# Design review: a nanobody against a Bacteroidales epimerase

This site asks a binder to handle two kinds of chemistry at once. A stretch of proline, isoleucine and leucine offers nonpolar surface, while nearby histidine, lysine and glutamate side chains need polar partners if they are to give up their water. The target is a dTDP-4-dehydrorhamnose 3,5-epimerase family protein from Bacteroidales, and the binder is a 122-residue nanobody.

Target sequence: MDKITTIEGVSLSPLKQFVDERGAVFHVFRKLPDISQVEEVYISKVNFGVIKGWKKHSIMTQRFTVPYGAMEIVLFDDRNDSKTKGMFNRILLNDHDSYKQLIVPPNVWYAFRALSKEYSLLLNVADLIHDPKESEILPINTHLISYTWANIK

Starting nanobody: QVQLVETGGGLVQAGGSLRLSCAASGNITFIYYMGWYRQAPGKQRELVAAIPSKGEKNYADSVQGRFTISRDNAKNAVYLQMNSLTPEDTAVYFCNAFVSDDDYPDFDYQYWGQGTQVTVSS

Computed backbone of the complex, before any changes:
Amino acid sequence: MDKITTIEGVSLSPLKQFVDERGAVFHVFRKLPDISQVEEVYISKVNFGVIKGWKKHSIMTQRFTVPYGAMEIVLFDDRNDSKTKGMFNRILLNDHDSYKQLIVPPNVWYAFRALSKEYSLLLNVADLIHDPKESEILPINTHLISYTWANIK
Amino acid sequence: QVQLVETGGGLVQAGGSLRLSCAASGNITFIYYMGWYRQAPGKQRELVAAIPSKGEKNYADSVQGRFTISRDNAKNAVYLQMNSLTPEDTAVYFCNAFVSDDDYPDFDYQYWGQGTQVTVSS
């Protein structure tokens, strides 16, 4: 049975959408008065039902947004001194009623699955340029992270 | 392109041992992990063992204590020592590698070998 909570150091920030008859503008990032480091921005395109993960960064802080479609994002905490060690954080993000930025601190495992056809887009605003030496990947069905992915209907 | 070449499968009596080997070749920049999956007839492919570039080895519950995964970084090779084999271990065993592209994030590529048959007779 998966133990679900809000993982220590993880946060969600609202994002704005500006809609009119021509379409919309989806706000993604604005530098706040306190300086935020941004080093790389990319989009991960994920086909319906596909799961990417598990991945963990030792240095990078990530800001995830879903500007198209819908995603289930699952975090797992195995940090030794965390109050939420051994627990999962399940977040639904989409392009309409859950348009938010998920902030994932270093040393938290993450995986995500596209919930809408035919694909979804995950945008990451990262504070570090890609460096595989500061990241770890485990197979999605690893016994070290026992999360049950429910069927999509 | 990365290619995975598997050796070591075969027929063995229950209680016996086999050692699988897999070497990765090609343009290899960084390997996140290498591992072994297996697929029995009529079943889905399942993870058997994985050895990441850092962090702990991972084993399926059904093989814990009987199988040992190891890695030779100089040869980009992974090995699976399989002891105390039972007929339930009969399957095609696939070598697997997860590789990073240094230039682009999330261009992680998953490569598979062609598979090697392991048959455990009672």

All structures and effects on binding described here are computed, not measured. Residues are numbered sequentially along each chain, without an antibody numbering scheme. Each candidate is made from the working design, the best so far, and compared with it.

## CDR1 and the target stretch around P132

The first candidate carries F30→L/D108→Q. In the starting nanobody, F30 of CDR1 rests against target P132 and K133, and D108 of CDR3 forms a salt bridge with target K55. The pair ranks worse and is dropped. Neither new residue keeps a consistent contact, and the nanobody sits in a different pose. Losing the aromatic ring, the charge pair or both could be responsible.

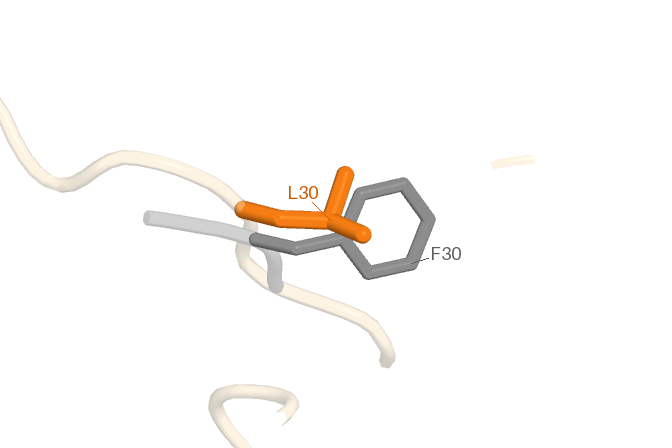
F30→L with the old binder laid onto the new pose; close-ups show the old side chain in gray, the new in orange and target residues in blue, though none is near enough to draw here. The close-ups each come from a single predicted structure, whose polar contacts are dashed; some don't hold up in repeat predictions, and the text doesn't count them.

Y32→V changes a CDR1 tyrosine that lies across target P132, S135 and I137. Predicted binding is weaker, so the tyrosine stays. Valine reaches only I137, and the neighbouring binder Y33 loses target L138. A short, branched side chain probably cannot span the surface that the ring covers.

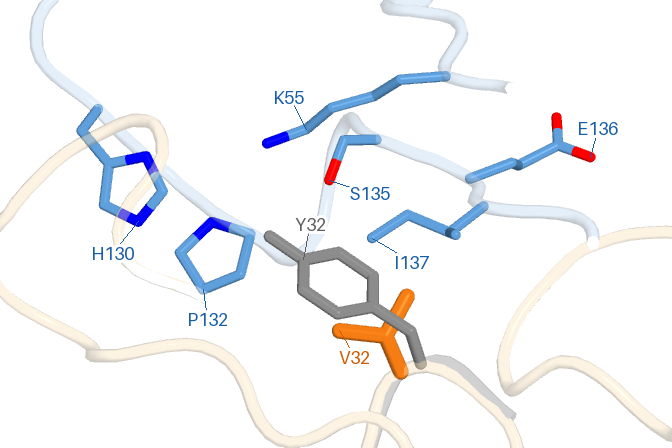
Y32→V, with target residues including P132, S135 and I137.

## The target ridge from E136 to P139

In CDR2, G55→K puts a long, positive side chain where glycine only grazes target E136. The ranking is essentially unchanged, and the working design keeps glycine. The new lysine forms a salt bridge with E136 and leans on target L138, but it also approaches the like charge of target K56, and binder N58 loses target L144. These gains and costs may cancel.

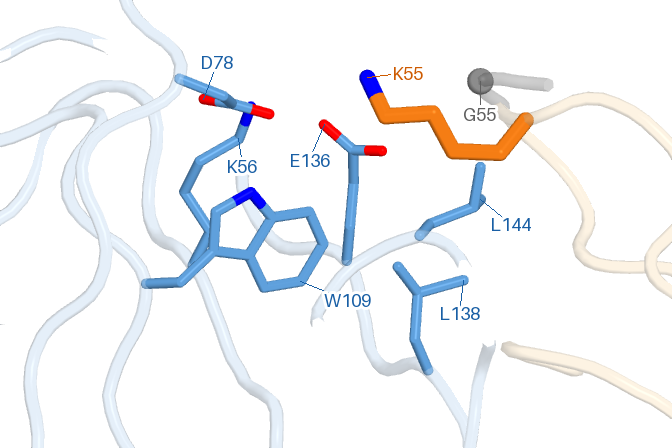
Binder G55→K, with target residues including K56, E136, L138 and L144.

Y33→H alters the CDR1 residue that covers target I137, L138 and P139. This edit is predicted to impair binding and is not kept. Histidine retains only P139. Binder L47 and A50 also come away from that proline, and L47 from target N141, while binder F107 picks up target G53, K55 and Y110. The smaller, more polar ring seems to loosen the hold on the ridge by more than the new CDR3 contacts repay.

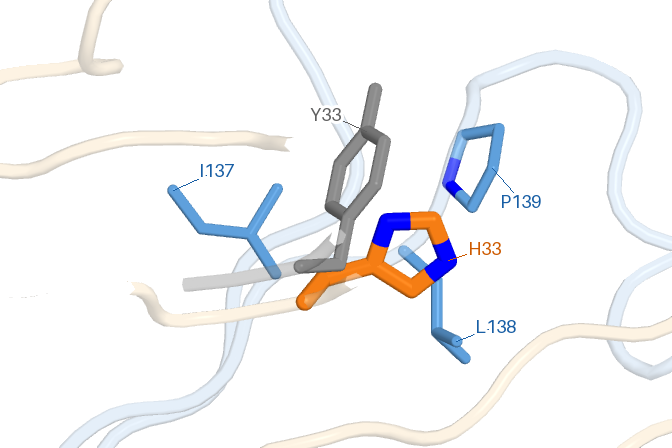
Y33→H beside target I137, L138 and P139.

F98→L replaces a CDR3 phenylalanine that sits against target I137. The candidate ranks better and becomes the working design. Leucine keeps the I137 contact. Elsewhere, binder D106 gains a hydrogen bond from its backbone to target K52, and binder S100 loses its hydrogen bond to target H130. A smaller nonpolar side chain may let CDR3 settle more comfortably, though the contact at position 98 does not itself explain the gain.

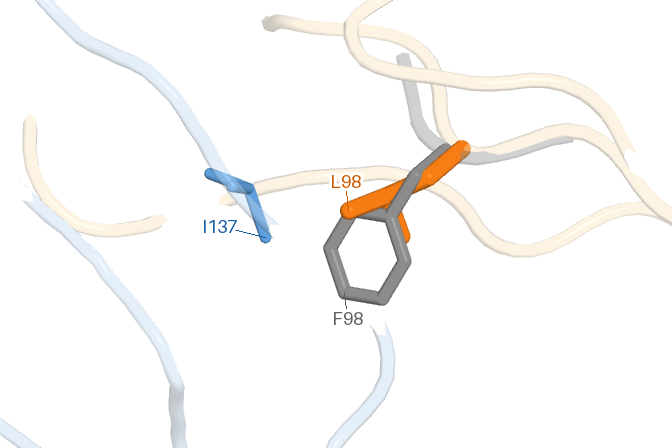
F98→L beside target I137.

## CDR3 around target H130

G55→D/P105→S edits two loops. Binder G55 lightly brushes target E136, while P105 in CDR3 nestles against target E40, Y42 and H130. By the model, this candidate is less likely to bind, and neither edit is carried forward. The aspartate puts negative charge next to E136. The serine hydrogen-bonds to E40 and still meets H130, but gives up Y42. Binder D108 gains target I137, yet hydrogen bonds vanish from binder D101 to H130 and from binder D106 to target S44 and K52. Charge repulsion and a loop loosened by the loss of proline are both plausible causes.

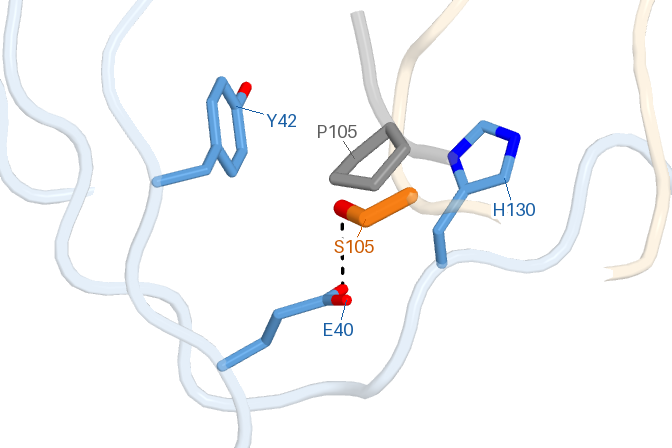
P105→S with target E40, Y42 and H130.

S100→E lengthens and charges a CDR3 residue that, in the working design, contacts only target P132. Predicted binding is stronger, and E100 joins L98 in the working design. Glutamate keeps P132, lies against target H130 and hydrogen-bonds to it, although the backbone bond from binder D101 to that histidine is lost. The longer side chain probably brings a good hydrogen-bond acceptor within reach of the histidine ring.

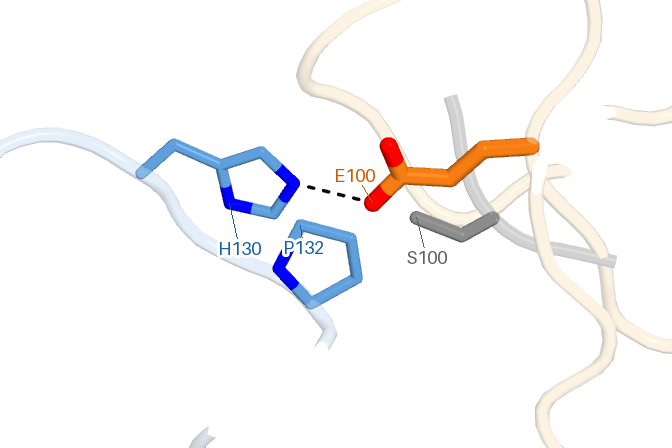
S100→E with target H130 and P132.

## The CDR2 edge near target H143

Y59→F removes the hydroxyl from a CDR2 tyrosine whose backbone hydrogen-bonds to target H143. The candidate ranks about level with the working design and is not adopted. Phenylalanine makes only glancing contact with H143. The backbone bond is gone, which suggests that it contributes little.

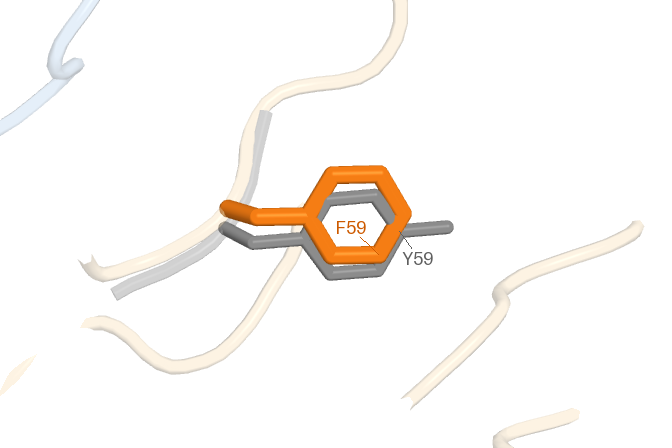
Y59→F, with no target residue near enough to be drawn.

Y59→L/D106→Y changes the same tyrosine, with its backbone bond to target H143, together with a CDR3 aspartate that at this stage only skims target H130. Predicted binding hardly moves, so the working design stands. Leucine preserves the backbone bond, and the new tyrosine is as marginal to H130 as the aspartate. Binder N58 trades target L144 for T142 and H143. Neither edited side chain appears to carry much of the interface in this arrangement.

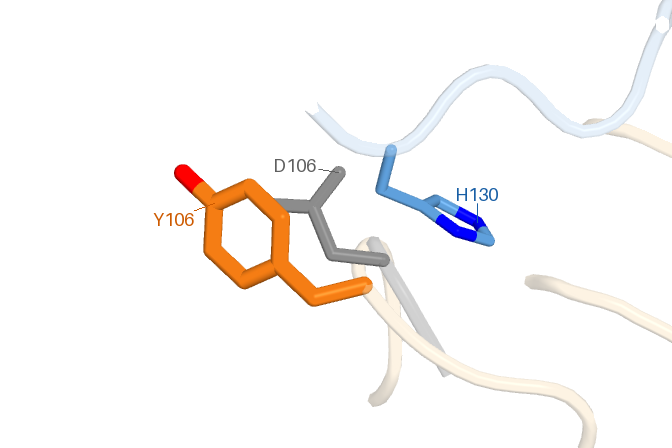
D106→Y near target H130.

## The CDR3 loop over target H130 and P132

E100→Q swaps an acid for an amide of similar size, at the binder position that hydrogen-bonds to target H130 and lies against both H130 and P132. The edit is predicted to weaken binding, and glutamate stays. Glutamine makes only faint contact with either residue, and binder F30 loses target K133. Since both serine and glutamine rank below glutamate, the carboxylate seems to matter beyond length alone, perhaps as a better partner for histidine.

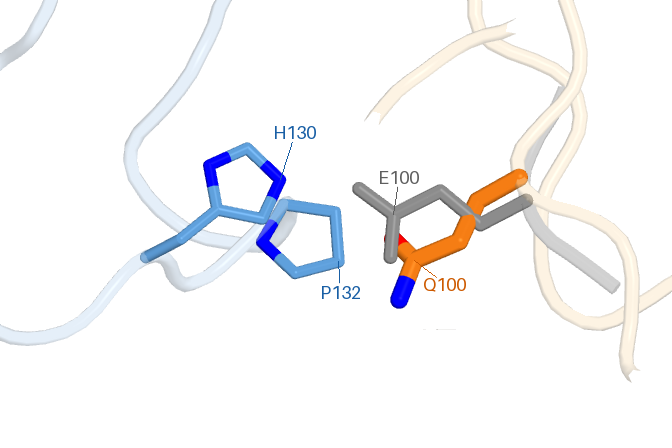
E100→Q with target H130 and P132.

D103→N/Y104→E changes two adjacent CDR3 residues, neither of which has a lasting contact with the target. Together they are predicted to improve binding, and both enter the working design. The backbone of E104 now hydrogen-bonds to target H130, while N103 just reaches H130 and P132. Binder L98 extends onto target L138 and P139, and binder Y32 gains target S135. In exchange, binder Y33 loses target I137, and framework L47 leaves target P139 and N141. Because the new bond uses the backbone, a change in loop shape is a reasonable explanation, but neither edit can be credited alone.

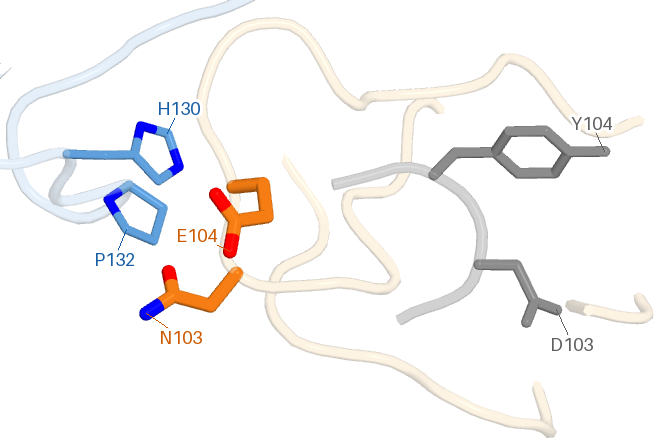
D103→N/Y104→E with target H130 and P132, the old binder laid onto the new pose.

## CDR1 across target P132 to I137

Y32→W enlarges the binder ring that now spans target P132, S135, E136 and I137. It ranks worse and is set aside. Tryptophan keeps all of these except E136. Binder L98 loses target L138 and P139, and binder D108 loses I137, although binder Y33 and L47 recover their earlier contacts. The extra bulk may shift the nanobody enough to disturb the fit of CDR3.

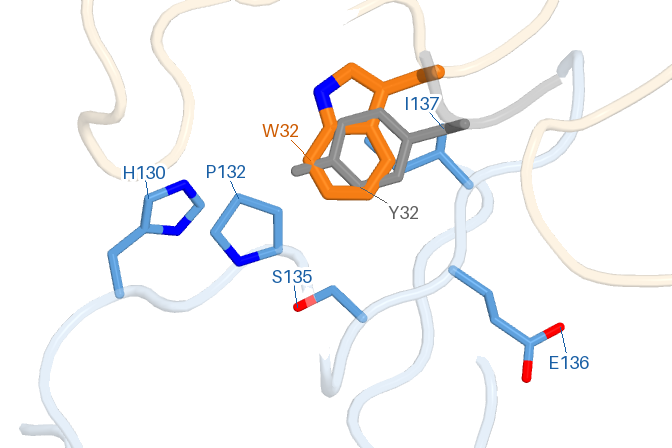
Y32→W, with target residues including P132, S135, E136 and I137.

Y32→N puts a small amide in place of the same tyrosine, over target P132 and S135 to I137. Predicted binding is far weaker, and the working design is unchanged. Asparagine hydrogen-bonds to S135 and to the backbone of I137, which it also lies against, but it leaves P132 and E136. Binder Y33 and L98 both lose target L138, and L98 loses target P139. New contacts appear at binder N58 and E100, but neither these nor asparagine's hydrogen bonds seem to make up for the broad face of the ring.

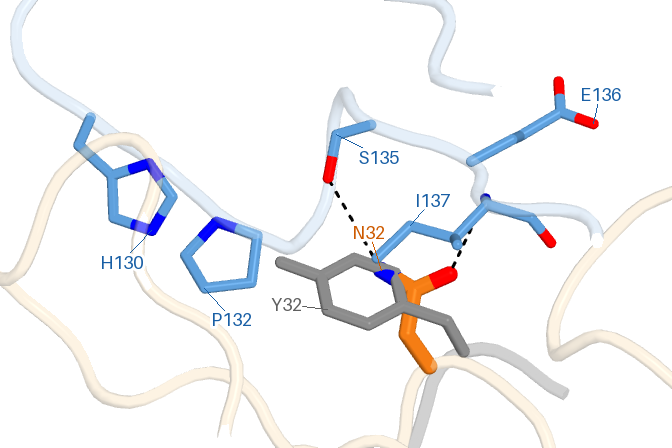
Y32→N, with target residues including P132, S135, E136 and I137.

F30→I/Y32→I replaces two CDR1 rings: F30, which rests on target P132, and Y32, which covers P132 and target S135 to I137. The candidate ranks far worse, so both rings remain. Binder I30 scarcely reaches P132, and I32 holds only I137. Binder L98 loses target L138 and P139, and binder E104 loses its bond to target H130, while binder Y33, L47 and A50 gain contacts. The two edits cannot be separated, but isoleucine at 32 repeats the pattern of valine, suggesting that nonpolar character without the right shape is insufficient.

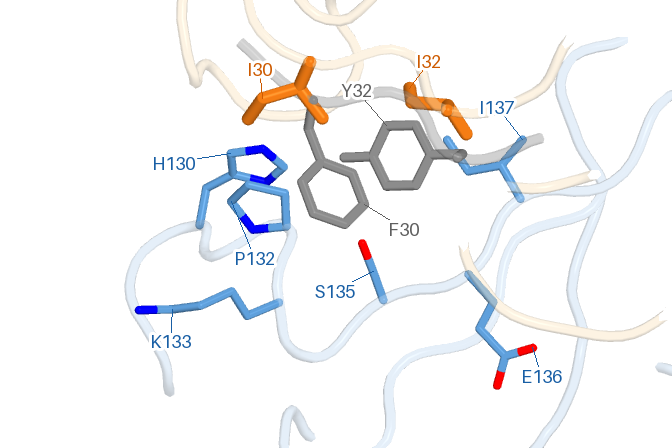
F30→I/Y32→I, with target residues including P132, K133, S135 and I137.

## CDR2 beside target L144

N58→I/D102→Y changes a CDR2 asparagine at the fringe of target L144 and a CDR3 aspartate with no regular target partner. The pair is predicted to strengthen binding, and both edits are kept. Isoleucine settles against L144 and binder P52 gains target L138, while Y102 still has no consistent partner. Matching a nonpolar side chain to leucine is the most visible explanation, though an indirect effect of Y102 on loop shape or charge cannot be excluded.

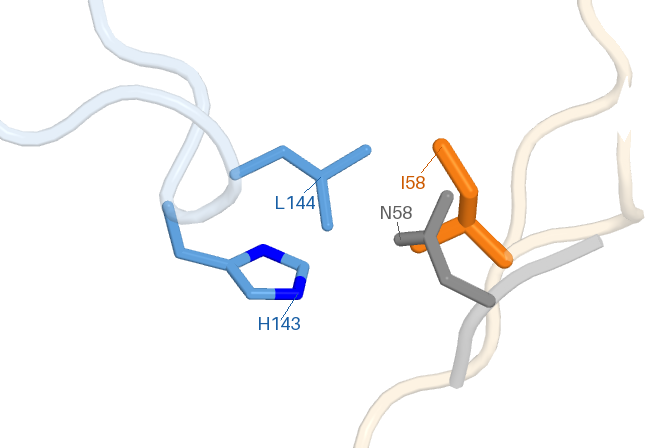
N58→I with target H143 and L144.

## The whole interface

That candidate is the best design overall. It carries N58→I/F98→L/S100→E/D102→Y/D103→N/Y104→E, ranks far better than the starting nanobody, and has a confidently predicted interface.

Final sequence: QVQLVETGGGLVQAGGSLRLSCAASGNITFIYYMGWYRQAPGKQRELVAAIPSKGEKIYADSVQGRFTISRDNAKNAVYLQMNSLTPEDTAVYFCNALVEDYNEPDFDYQYWGQGTQVTVSS

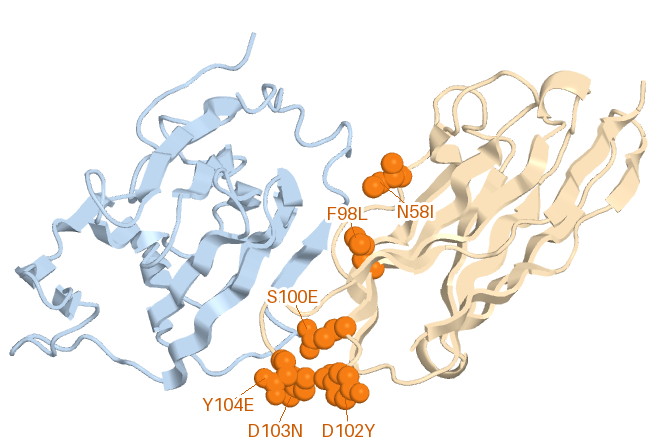
The final complex, with the target in pale blue, the binder in pale orange and side chains that differ from the start as orange spheres.

## What this target wants

The predictions favor broad, well-fitted cover of target P132 and the I137 to P139 ridge. Binder position 32 gives the clearest signal: tyrosine outranks valine, asparagine and tryptophan. Tyrosine is also preferred to histidine at 33, whereas leucine is preferred to phenylalanine at 98. Binder F30 on target P132 and binder I58 on target L144 extend this nonpolar cover, though both positions are tested only in paired edits. Binder P52 and K54 also contact the target but are untested.

Around target H130, the predictions favor glutamate at binder 100, together with the N103/E104 pair and its backbone hydrogen bond. Binder P105 sits against target Y42 and H130, and binder D108 pairs with target K55; candidates replacing either rank worse, each alongside another edit. Binder D106 forms salt bridges with target K52 and K55 in the final model, but its contacts vary between models and its replacement in a paired edit is neutral, so its importance is uncertain.

The main things to avoid are resizing the ring at binder 32, shrinking the other CDR1 aromatics that meet the target, and neutralizing binder E100. Neither charge tried at binder 55 shows a predicted benefit. On this surface, a new hydrogen bond or salt bridge appears to be of little help when nonpolar contact is lost along with it.